Tuning an antibody against a DUF1027 protein

The surface this antibody covers combines strand residues, a short helical stretch, neighbouring loops and a lysine-bearing tail. It belongs to a DUF1027 domain-containing protein from Bacillota, and the binder is an Fv, a pair of heavy and light variable domains. Nothing here is measured experimentally: both the structures and the binding outcomes are computed.

Target sequence: MIVSRYRYQVVKTHLVEFDEELFYQKLTEILEKYDVIVGDFSGGQLRLKGFYYNERKNVPLDLKCVTIPEYIAEYCAYGCPYYVVEKIVPKQHSEEWTTSKK

Starting antibody: VH: EVQLVESGGGLVQPGRSLRLSCAASGFEIIFQEVHWVRQVPGKGLEWVSGIKPFRGMTGYVKSVKGRFTISRDNAKNSLYLQMNSLRAEDTALYYCVKAQLEDGDTLQLLSWGQGTLVTVSS VL: DIQMTQSPSTLSASVGDRVTITCRASQSVDDDLAWYQQKPGKAPKFLIYKASSLHRGTPSRFSGSGDGTEFSLTISSLQPDDFATYYCLETYSYPFTFGQGTKVEIK

The two are predicted to dock like this:
């Protein structure tokens, strides 16, 4: 039985294949609100961190996707396995091309 | 460190097509908003098209919508502009531009390539 | 679409002069206004964001002001390196719109 209402697609991997079963074991309801999740093994076990699309309003800048490279560099330097996954949602034509400020 | 190198410009006849490429280095294109901006020689600047990170929602200036298609190849870290049904007014130097989110969630067109010239003439 | 109108189109000035370039938007863009400098044969160089914040490396003689629909770029004491064309850009909404440019020339 699937315990998450969302599915995720792999955007990038580095030194690791996406283990879907392990990902859903670690996925929490709080993490499901994010748009993108980075999973890393810097401590030897899977750690998940959520990020919002840059266009999200009223969210901290350090939780926006633009900061993912800095997060990876700080915690996953040299040989640290990680992956980046994106929550699958339907595209809508009312989701117009906008700046991140909107 | 950040570099953007455009290619694929040239002289073409009206009604023909060209594909512009932009090779990015110093950042990963999947995480950034990237754009095409053009400039008629000796004249002003015009934003042409952009593509958002991840899902890749795209936007176009009205004059090119339906004729131009922006795309990227994350594995090659490259941005593309497919230009169909070219017109004389599309003649310009085309820049590849990396956007960056700064204070207050405002996008800035921070890093620019040197441009590739497209000339549409019979 | 938002229209951005710069004035003047050309400005003749001498080294040491204080120069001011204005940019007017057809509707409010809040403070989502940037300034760029471009020299012949080069890509535009980012100077100012959020109407008044200097980008790293922008000389302190540059300043920006304004919000809503009226903005200005001021160079307090023009230097030889400042002879160039200047553009404003609104980043409030797509499509992003540049002003038509102001060429700052040697008097």
């Amino acid at each position: 039985m699937i315990v998450s209402r969302y599915r995720y697609q792999v955007v990038k991997t580095h030194l690791v294949e996406f283990d879907e079963e392990l990902f859903y074991q670690k996925l929490t309801e709080i993490l499901e609100k994010y748009d993108v999740i980075v999973g890393d093994f810097s401590g030897g076990q899977l750690r998940l961190k959520g990020f919002y699309y840059n266009e999200r309003k009223n969210v901290p800048l350090d939780l926006k996707c633009v900061t993912i490279p800095e997060y990876i560099a700080e915690y996953c330097a040299y040989g640290c396995p990680y992956y980046v996954v994106e929550k699958i949602v339907p595209k809508q034509h009312s989701e117009e091309w906008t700046t991140s400020k909107k | 460190e950040v570099q953007l190198v455009e290619s694929g410009g040239g002289l073409v006849q009206p009604g023909r097509s060209l594909r512009l490429s932009c090779a990015a280095s110093g950042f990963e294109i999947i995480f950034q908003e990237v754009h095409w901006v053009r400039q008629v020689p000796g004249k002003g600047l015009e934003w042409v098209s952009g593509i958002k990170p991840f899902r890749g929602m795209t936007g176009y200036v009205k004059s090119v919508k339906g004729r131009f298609t922006i795309s990227r190849d994350n594995a090659k870290n490259s941005l593309y502009l497919q230009m169909n049904s070219l017109r004389a007014e599309d003649t310009a130097l085309y820049y590849c531009v990396k956007a960056q989110l700064e204070d207050g969630d405002t996008l800035q067109l921070l890093s620019w390539g040197q441009g590739t010239l497209v000339t549409v003439s019979s | 679409d938002i229209q951005m109108t710069q004035s003047p189109s050309t400005l003749s000035a001498s080294v040491g002069d204080r120069v001011t370039i204005t940019c007017r938007a057809s509707q409010s863009v809040d403070d989502d206004l940037a300034w760029y400098q471009q020299k012949p044969g080069k890509a535009p160089k980012f100077l100012i964001y959020k109407a008044s914040s200097l980008h790293r490396g922008t000389p302190s003689r540059f300043s920006g002001s304004g919000d809503g629909t009226e903005f200005s770029l001021t160079i307090s004491s023009l230097q030889p390196d400042d002879f160039a064309t200047y553009y404003c850009l609104e980043t409030y909404s797509y499509p992003f719109t540049f002003g038509q440019g102001t060429k700052v020339e040697i008097k």

Numbering runs sequentially along each chain, rather than by an antibody scheme. Antibody residues are labelled heavy or light; all others belong to the target. Each design is compared with the parent sequence, the best one so far.

In the starting model, heavy Glu28 forms a salt bridge with Lys12, heavy Ile30 rests on Val11, and heavy Phe31 covers the helical Ile68 and Pro69. Heavy Phe54 lies against Val11, Val36 and Cys65, while heavy Lys52 and Arg55 engage Glu55 and Tyr53, respectively. On the tail, both chains surround Trp97, and light Asp32 pairs with Lys101.

The first design, heavy Gly104Glu in CDR-H3, is level with the parent sequence in the prediction. Glycine has no steady partner, whereas the glutamate forms a hydrogen bond involving backbone with Lys64, and light Asp32 gains a salt bridge to Lys102. Exposed polar groups already bond to water, which may explain the lack of benefit. The mutation is not kept.

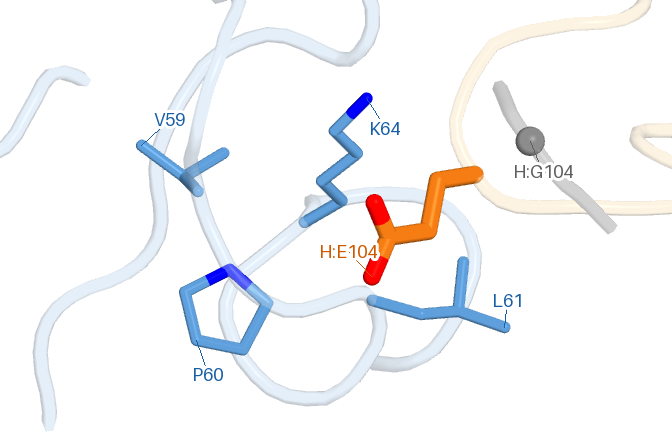
Heavy Gly104Glu near Leu61 and Lys64, with the old side chain gray, the new one orange and target residues blue. The close-ups each come from a single predicted structure, whose polar contacts are dashed; the discussion ignores those that don't recur across predictions.

Heavy Glu28Asn + heavy Gly50Lys + light Tyr92Ile is a far poorer predicted binder. In the parent, these positions supply the Lys12 salt bridge, a glancing contact with Trp97 and a backbone hydrogen bond with Thr99. The mutant cannot be placed reliably on the target, so its contacts are unknown. Lost charge pairing or crowding near Trp97 could be responsible, but the effects cannot be separated.

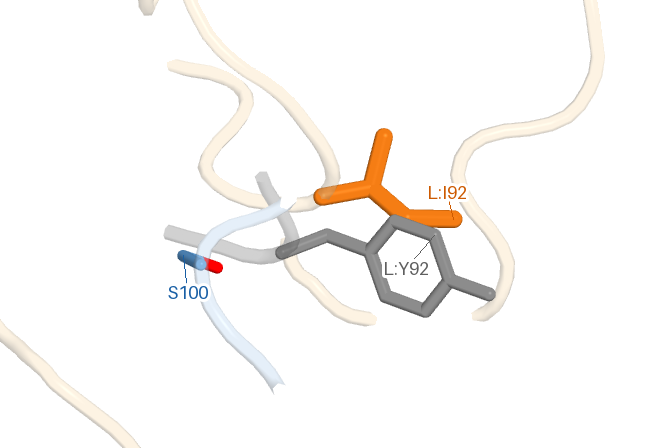
Light Tyr92Ile with the target's Ser100.

With heavy Leu101Val + heavy Gly104Thr + light Tyr94Val, predicted binding is about unchanged. Shortening heavy 101 reduces packing on Asn54 and Val66 to a brush with Val66, and heavy 104 still has no steady partner. Light Val94 keeps Trp97 but gives up Thr98 and Thr99. The antibody shifts, bringing heavy Phe54 onto Val84 and heavy Thr58 and Lys65 to the tail, which may offset the losses. The starting sequence remains the parent.

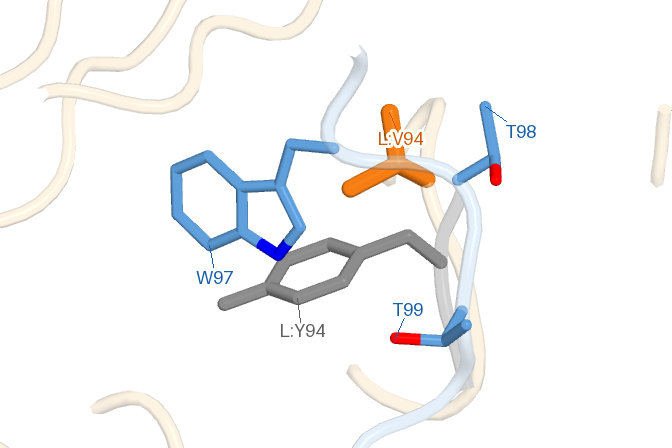
Light Tyr94Val beside Trp97, Thr98 and Thr99.

Heavy Ile30Leu, in CDR-H1, comes out ahead in the prediction. Isoleucine packs on Val11, while leucine settles against Lys12. The two are the same size, but leucine branches farther from the backbone, which may suit the hydrocarbon stem of the lysine. Elsewhere, heavy Phe54 reaches Val84, and heavy Met57 and Asp105 meet Ser94 and Ser100. This design becomes the parent sequence.

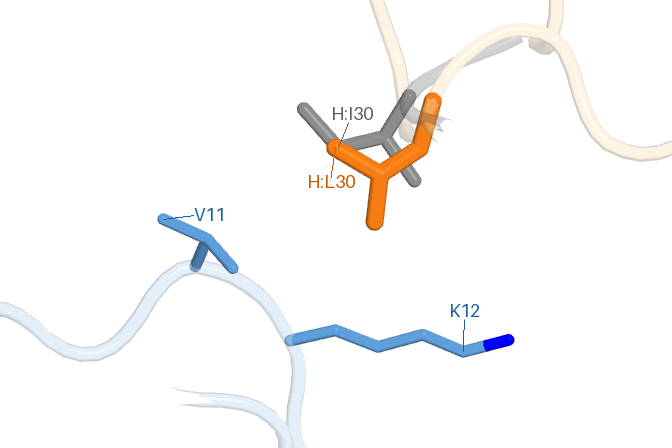
Heavy Ile30Leu next to Val11 and Lys12.

Heavy Pro53Ser, in CDR-H2, is a better predicted binder. Proline grazes Asn54, and serine lightly touches both Asn54 and Glu55. Heavy Asp105 moves from Ser100 to the backbone of Asn58, and heavy Met57 leaves Ser94. These contacts do not clearly explain the gain, though a small hydroxyl and a freer backbone plausibly suit this polar loop. Serine is carried forward.

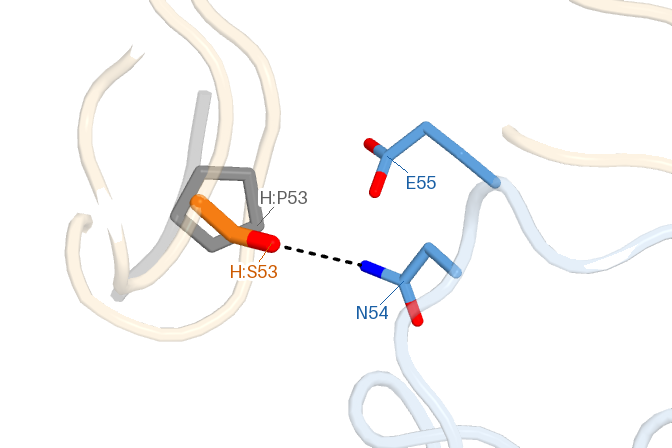
Heavy Pro53Ser facing Asn54 and Glu55.

The prediction puts heavy Phe31Trp behind the parent. Tryptophan retains the packing on Ile68 and Pro69 and the backbone hydrogen bond with Asn54, and it also reaches Lys12 and Val84. No lost contact accounts for the result; perhaps the larger ring fits only with strain. Touching more of the target is no guarantee of improvement, and phenylalanine stays.

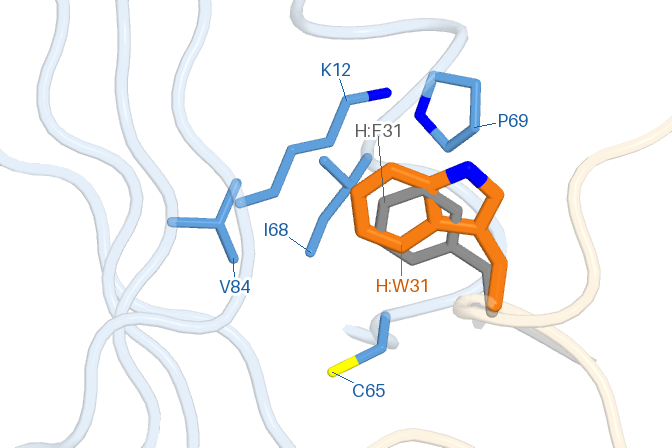
Heavy Phe31Trp among Lys12, Cys65, Ile68, Pro69 and Val84.

Heavy Phe54Ile + heavy Glu102Ile + heavy Gly104Glu comes out ahead in the prediction. Isoleucine at heavy 54 keeps Val11, Tyr53 and Cys65 but releases Val36, Val84 and Glu86. Heavy 102, previously unengaged, now skims Leu61, and heavy Glu104 again makes its backbone hydrogen bond with Lys64. Heavy Leu30 adds Val11 and heavy Arg55 forms a salt bridge with Glu55, while heavy Asp105 loses Asn58 and Lys64.

A compact side chain at heavy 54 may let its neighbours seat better. Still, no single mutation can take the credit, and heavy Gly104Glu alone was neutral in an earlier parent. All three enter the parent sequence.

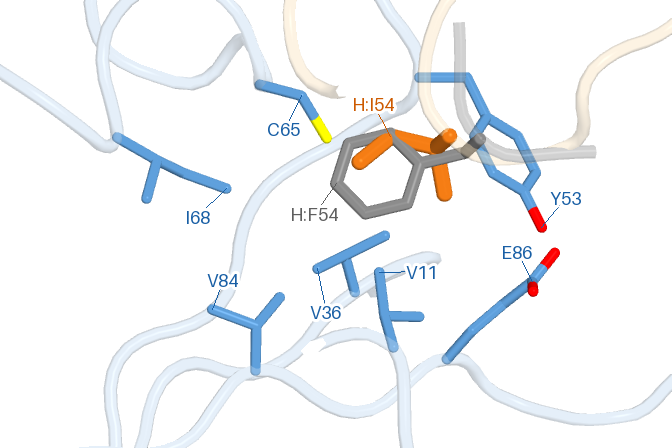
Heavy Phe54Ile with Val11, Val36, Tyr53, Cys65, Ile68, Val84 and Glu86.

Light Tyr92Ile, in CDR-L3 and now on its own, makes little difference to the prediction. Tyrosine only brushes Lys102 in this parent, and isoleucine brushes Lys101 and Lys102. This hints that the heavy mutations drove the earlier triple mutant's decline, although the parent has since changed. Tyrosine is retained.

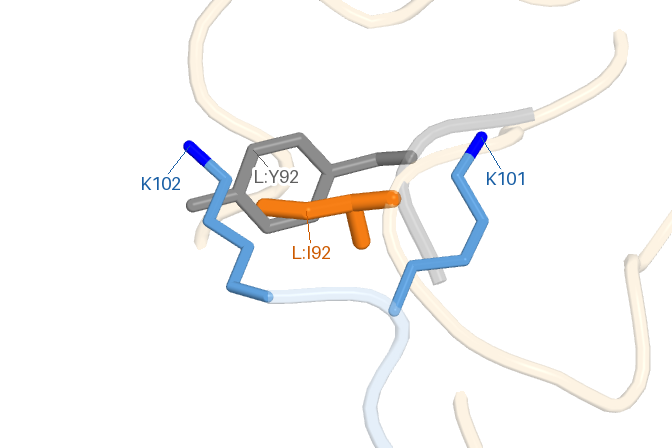
Light Tyr92Ile near Lys101 and Lys102.

Heavy Leu30Lys falls far behind in the prediction. Leucine packs on both Val11 and Lys12, but lysine makes only faint contact with Val11, and the bridge from heavy Arg55 to Glu55 disappears. The likely problem is that a positive charge replaces nonpolar packing right beside the positive Lys12.

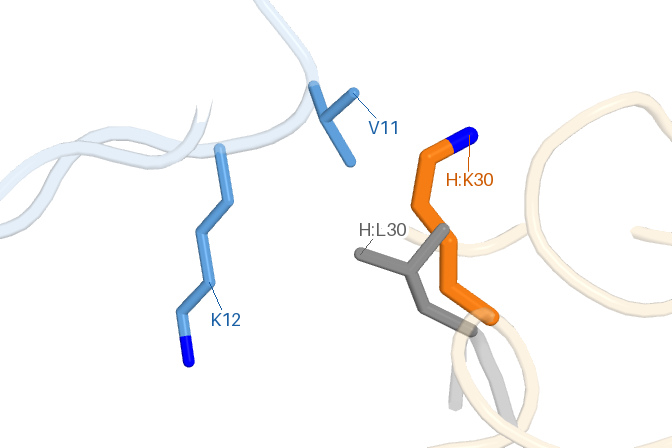
Heavy Leu30Lys beside Val11 and Lys12.

For heavy His35Tyr, in CDR-H1, the prediction is essentially a tie. Histidine just reaches Trp97, while the larger tyrosine packs against it. Extra aromatic contact here apparently adds little, and the parent stands.

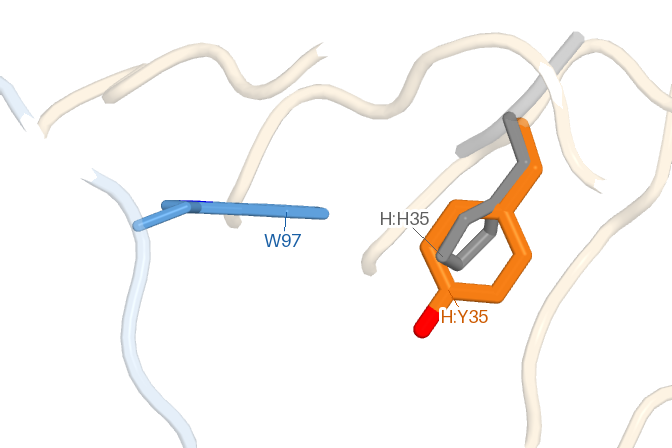
Heavy His35Tyr with Trp97.

Heavy Ser53Thr is a poorer predicted binder. In the current parent, serine hydrogen-bonds to Asn54; threonine hardly touches it, and the bridge from heavy Arg55 to Glu55 is lost. New packing by heavy Ile54 on Val36 and Glu86, and by heavy Met57 on Glu95, does not compensate. Since serine also beats proline, this spot probably needs a small, unbranched polar residue.

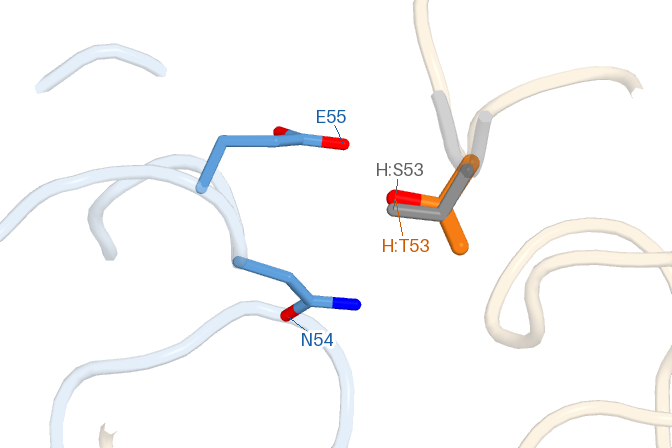
Heavy Ser53Thr next to Asn54 and Glu55.

Heavy Asp105Lys, in CDR-H3, comes out even with the parent in the prediction. Aspartate has no stable contact, and lysine lies against Lys101. Tolerance of a charge reversal suggests that this position contributes little, so the mutation is set aside.

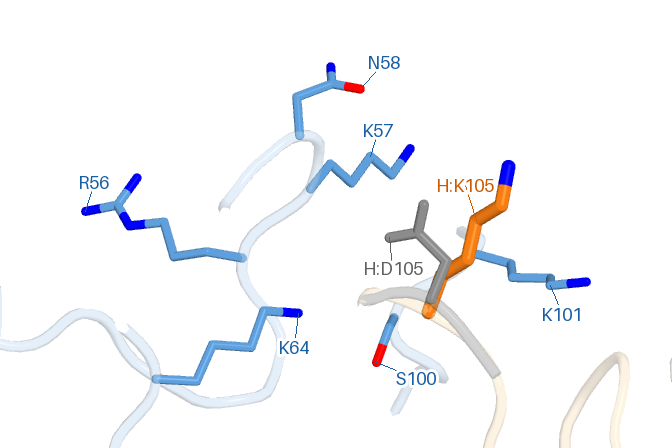
Heavy Asp105Lys with Arg56, Lys57, Asn58, Lys64, Ser100 and Lys101.

Predicted binding also holds steady with heavy Thr58Val, in CDR-H2. Both side chains only graze Trp97. They have nearly the same shape, so the hydroxyl seems dispensable, and there is no gain to carry forward.

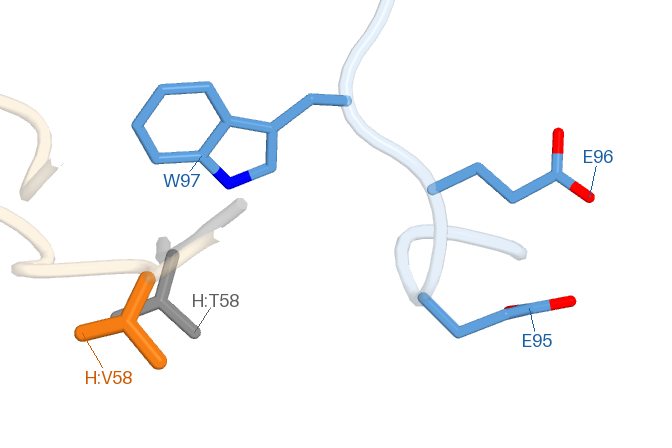
Heavy Thr58Val near Glu95, Glu96 and Trp97.

Heavy Leu107Asp, in CDR-H3, is neither a better nor a poorer predicted binder. Leucine has no lasting contact, whereas aspartate forms a salt bridge with Lys101; heavy Phe31 also gains Cys65. The charges match, but pairing with a presumably mobile tail may barely repay the cost of shedding water. The parent is unchanged.

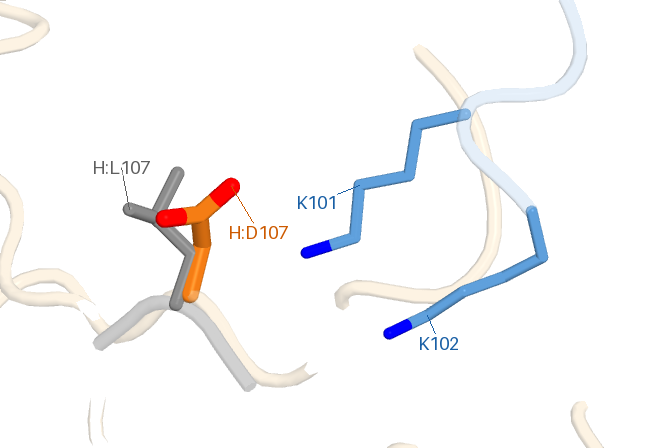
Heavy Leu107Asp with Lys101 and Lys102.

Light Phe96Ser, in CDR-L3, leaves the prediction about where it was. Although phenylalanine packed on Thr99 at the start, neither it nor serine holds a steady contact now. Light Thr91, light Tyr92 and heavy Met57 pick up tail contacts without evident benefit, and phenylalanine stays.

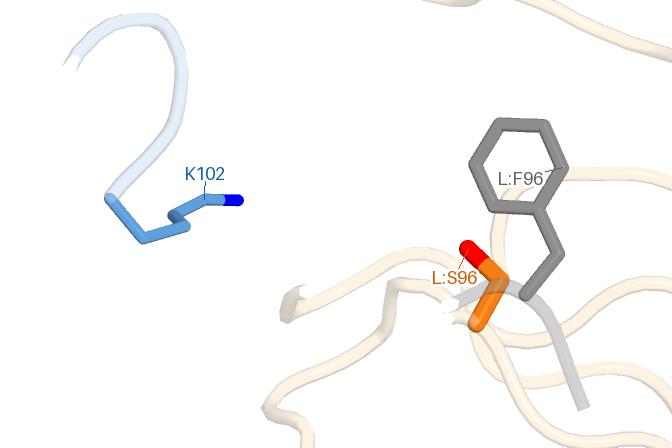
Light Phe96Ser with the target's Lys102.

Heavy Gly59Val + heavy Asp103Phe + light Tyr94Thr is a much poorer predicted binder. Heavy 59 goes from grazing Trp97 to packing on it, heavy 103 loses its faint contact with Leu61, and light 94 still packs on Trp97. Meanwhile, the framework residue heavy Trp47 loses Trp97. The valine may nudge that ring from its seat, though the other mutations could matter as much.

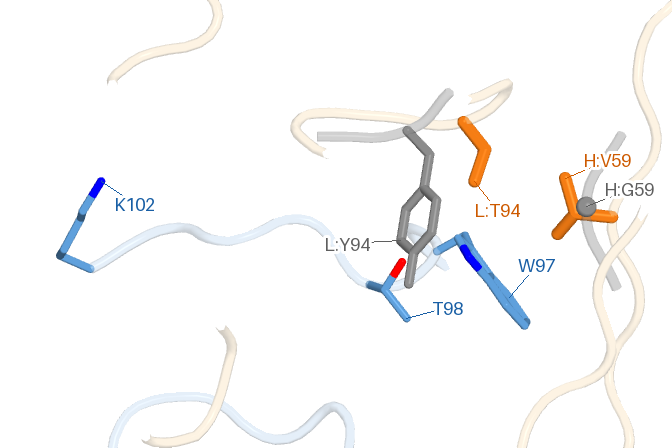
Light Tyr94Thr and heavy Gly59Val with Trp97, Thr98 and Lys102.

Heavy Leu30Val + heavy Thr58Arg + heavy Gly59Leu comes out behind in the prediction. The shorter valine leaves Lys12 and scarcely reaches Val11, and heavy 58 and 59 lose their slight contact with Trp97. Heavy Trp47 and Lys52 also release Trp97, and heavy Arg55 loses its bridge to Glu55, despite gains by heavy Ile54 and Asp105. Both designs that enlarge heavy Gly59 separate heavy Trp47 from Trp97, suggesting that glycine leaves needed room, although neither tests it alone.

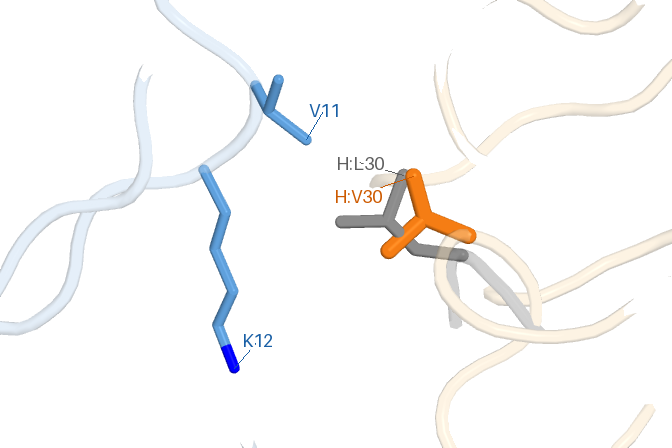
Heavy Leu30Val beside Val11 and Lys12.

Heavy Thr58Ser + light Thr91Asp + light Tyr92Arg draws level with the parent in the prediction. Heavy 58 still skims Trp97, and light 91, previously out of contact, just reaches Lys101. At light 92, a faint touch on Lys102 gives way to a nearby like charge, while heavy Met57 gains Glu95. Small effects may cancel, and none of these mutations is kept.

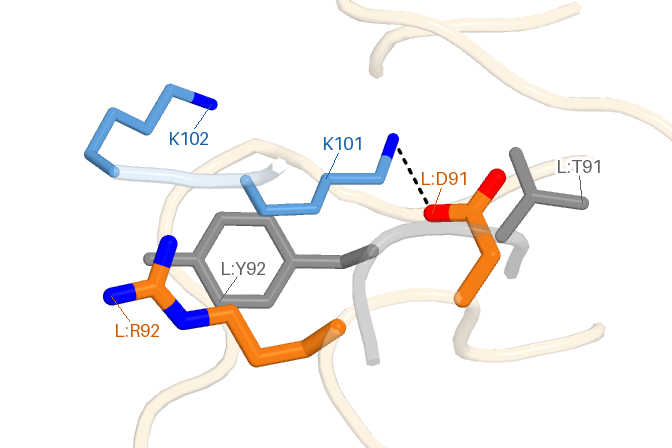
Light Tyr92Arg and light Thr91Asp near Lys101 and Lys102.

The best design overall carries heavy Ile30Leu + Pro53Ser + Phe54Ile + Glu102Ile + Gly104Glu, with the light chain unchanged. It is a far better predicted binder than the start, and its interface is modelled with confidence.

Final antibody: VH: EVQLVESGGGLVQPGRSLRLSCAASGFEILFQEVHWVRQVPGKGLEWVSGIKSIRGMTGYVKSVKGRFTISRDNAKNSLYLQMNSLRAEDTALYYCVKAQLIDEDTLQLLSWGQGTLVTVSS VL: DIQMTQSPSTLSASVGDRVTITCRASQSVDDDLAWYQQKPGKAPKFLIYKASSLHRGTPSRFSGSGDGTEFSLTISSLQPDDFATYYCLETYSYPFTFGQGTKVEIK

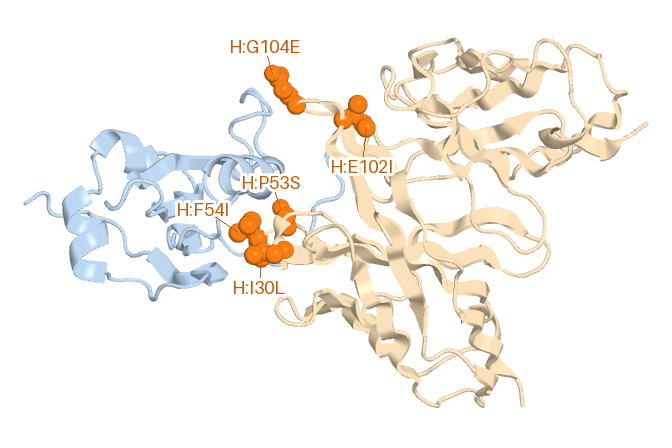
The whole final complex, with the target pale blue, the antibody pale orange and side chains that differ from the start as orange spheres.

Against this target, the predictions favor well-fitted nonpolar residues in the first two heavy loops: leucine at heavy 30 on Val11 and Lys12, and phenylalanine at heavy 31 on Ile68 and Pro69. Isoleucine at heavy 54 covers Val11, Tyr53 and Cys65, though its support comes only from a combination with heavy Ile102 and Glu104. The polar loop is best met by serine at heavy 53 for Asn54, with positive side chains at heavy 52 and 55 near Glu55. The favored model also keeps heavy Glu28 paired with Lys12, heavy Leu101 on Leu61, light Asp30 paired with Lys101, and Trp97 held by heavy Trp47, heavy Lys52 and light Tyr94.

The predictions argue against a positive charge at heavy 30, a larger ring at heavy 31, threonine at heavy 53 and, more tentatively, bulk at heavy 59. Added contacts with the tail lysines bring little by themselves; the predicted gains come mainly with a better fit around the strands, the helix and the Asn54 loop.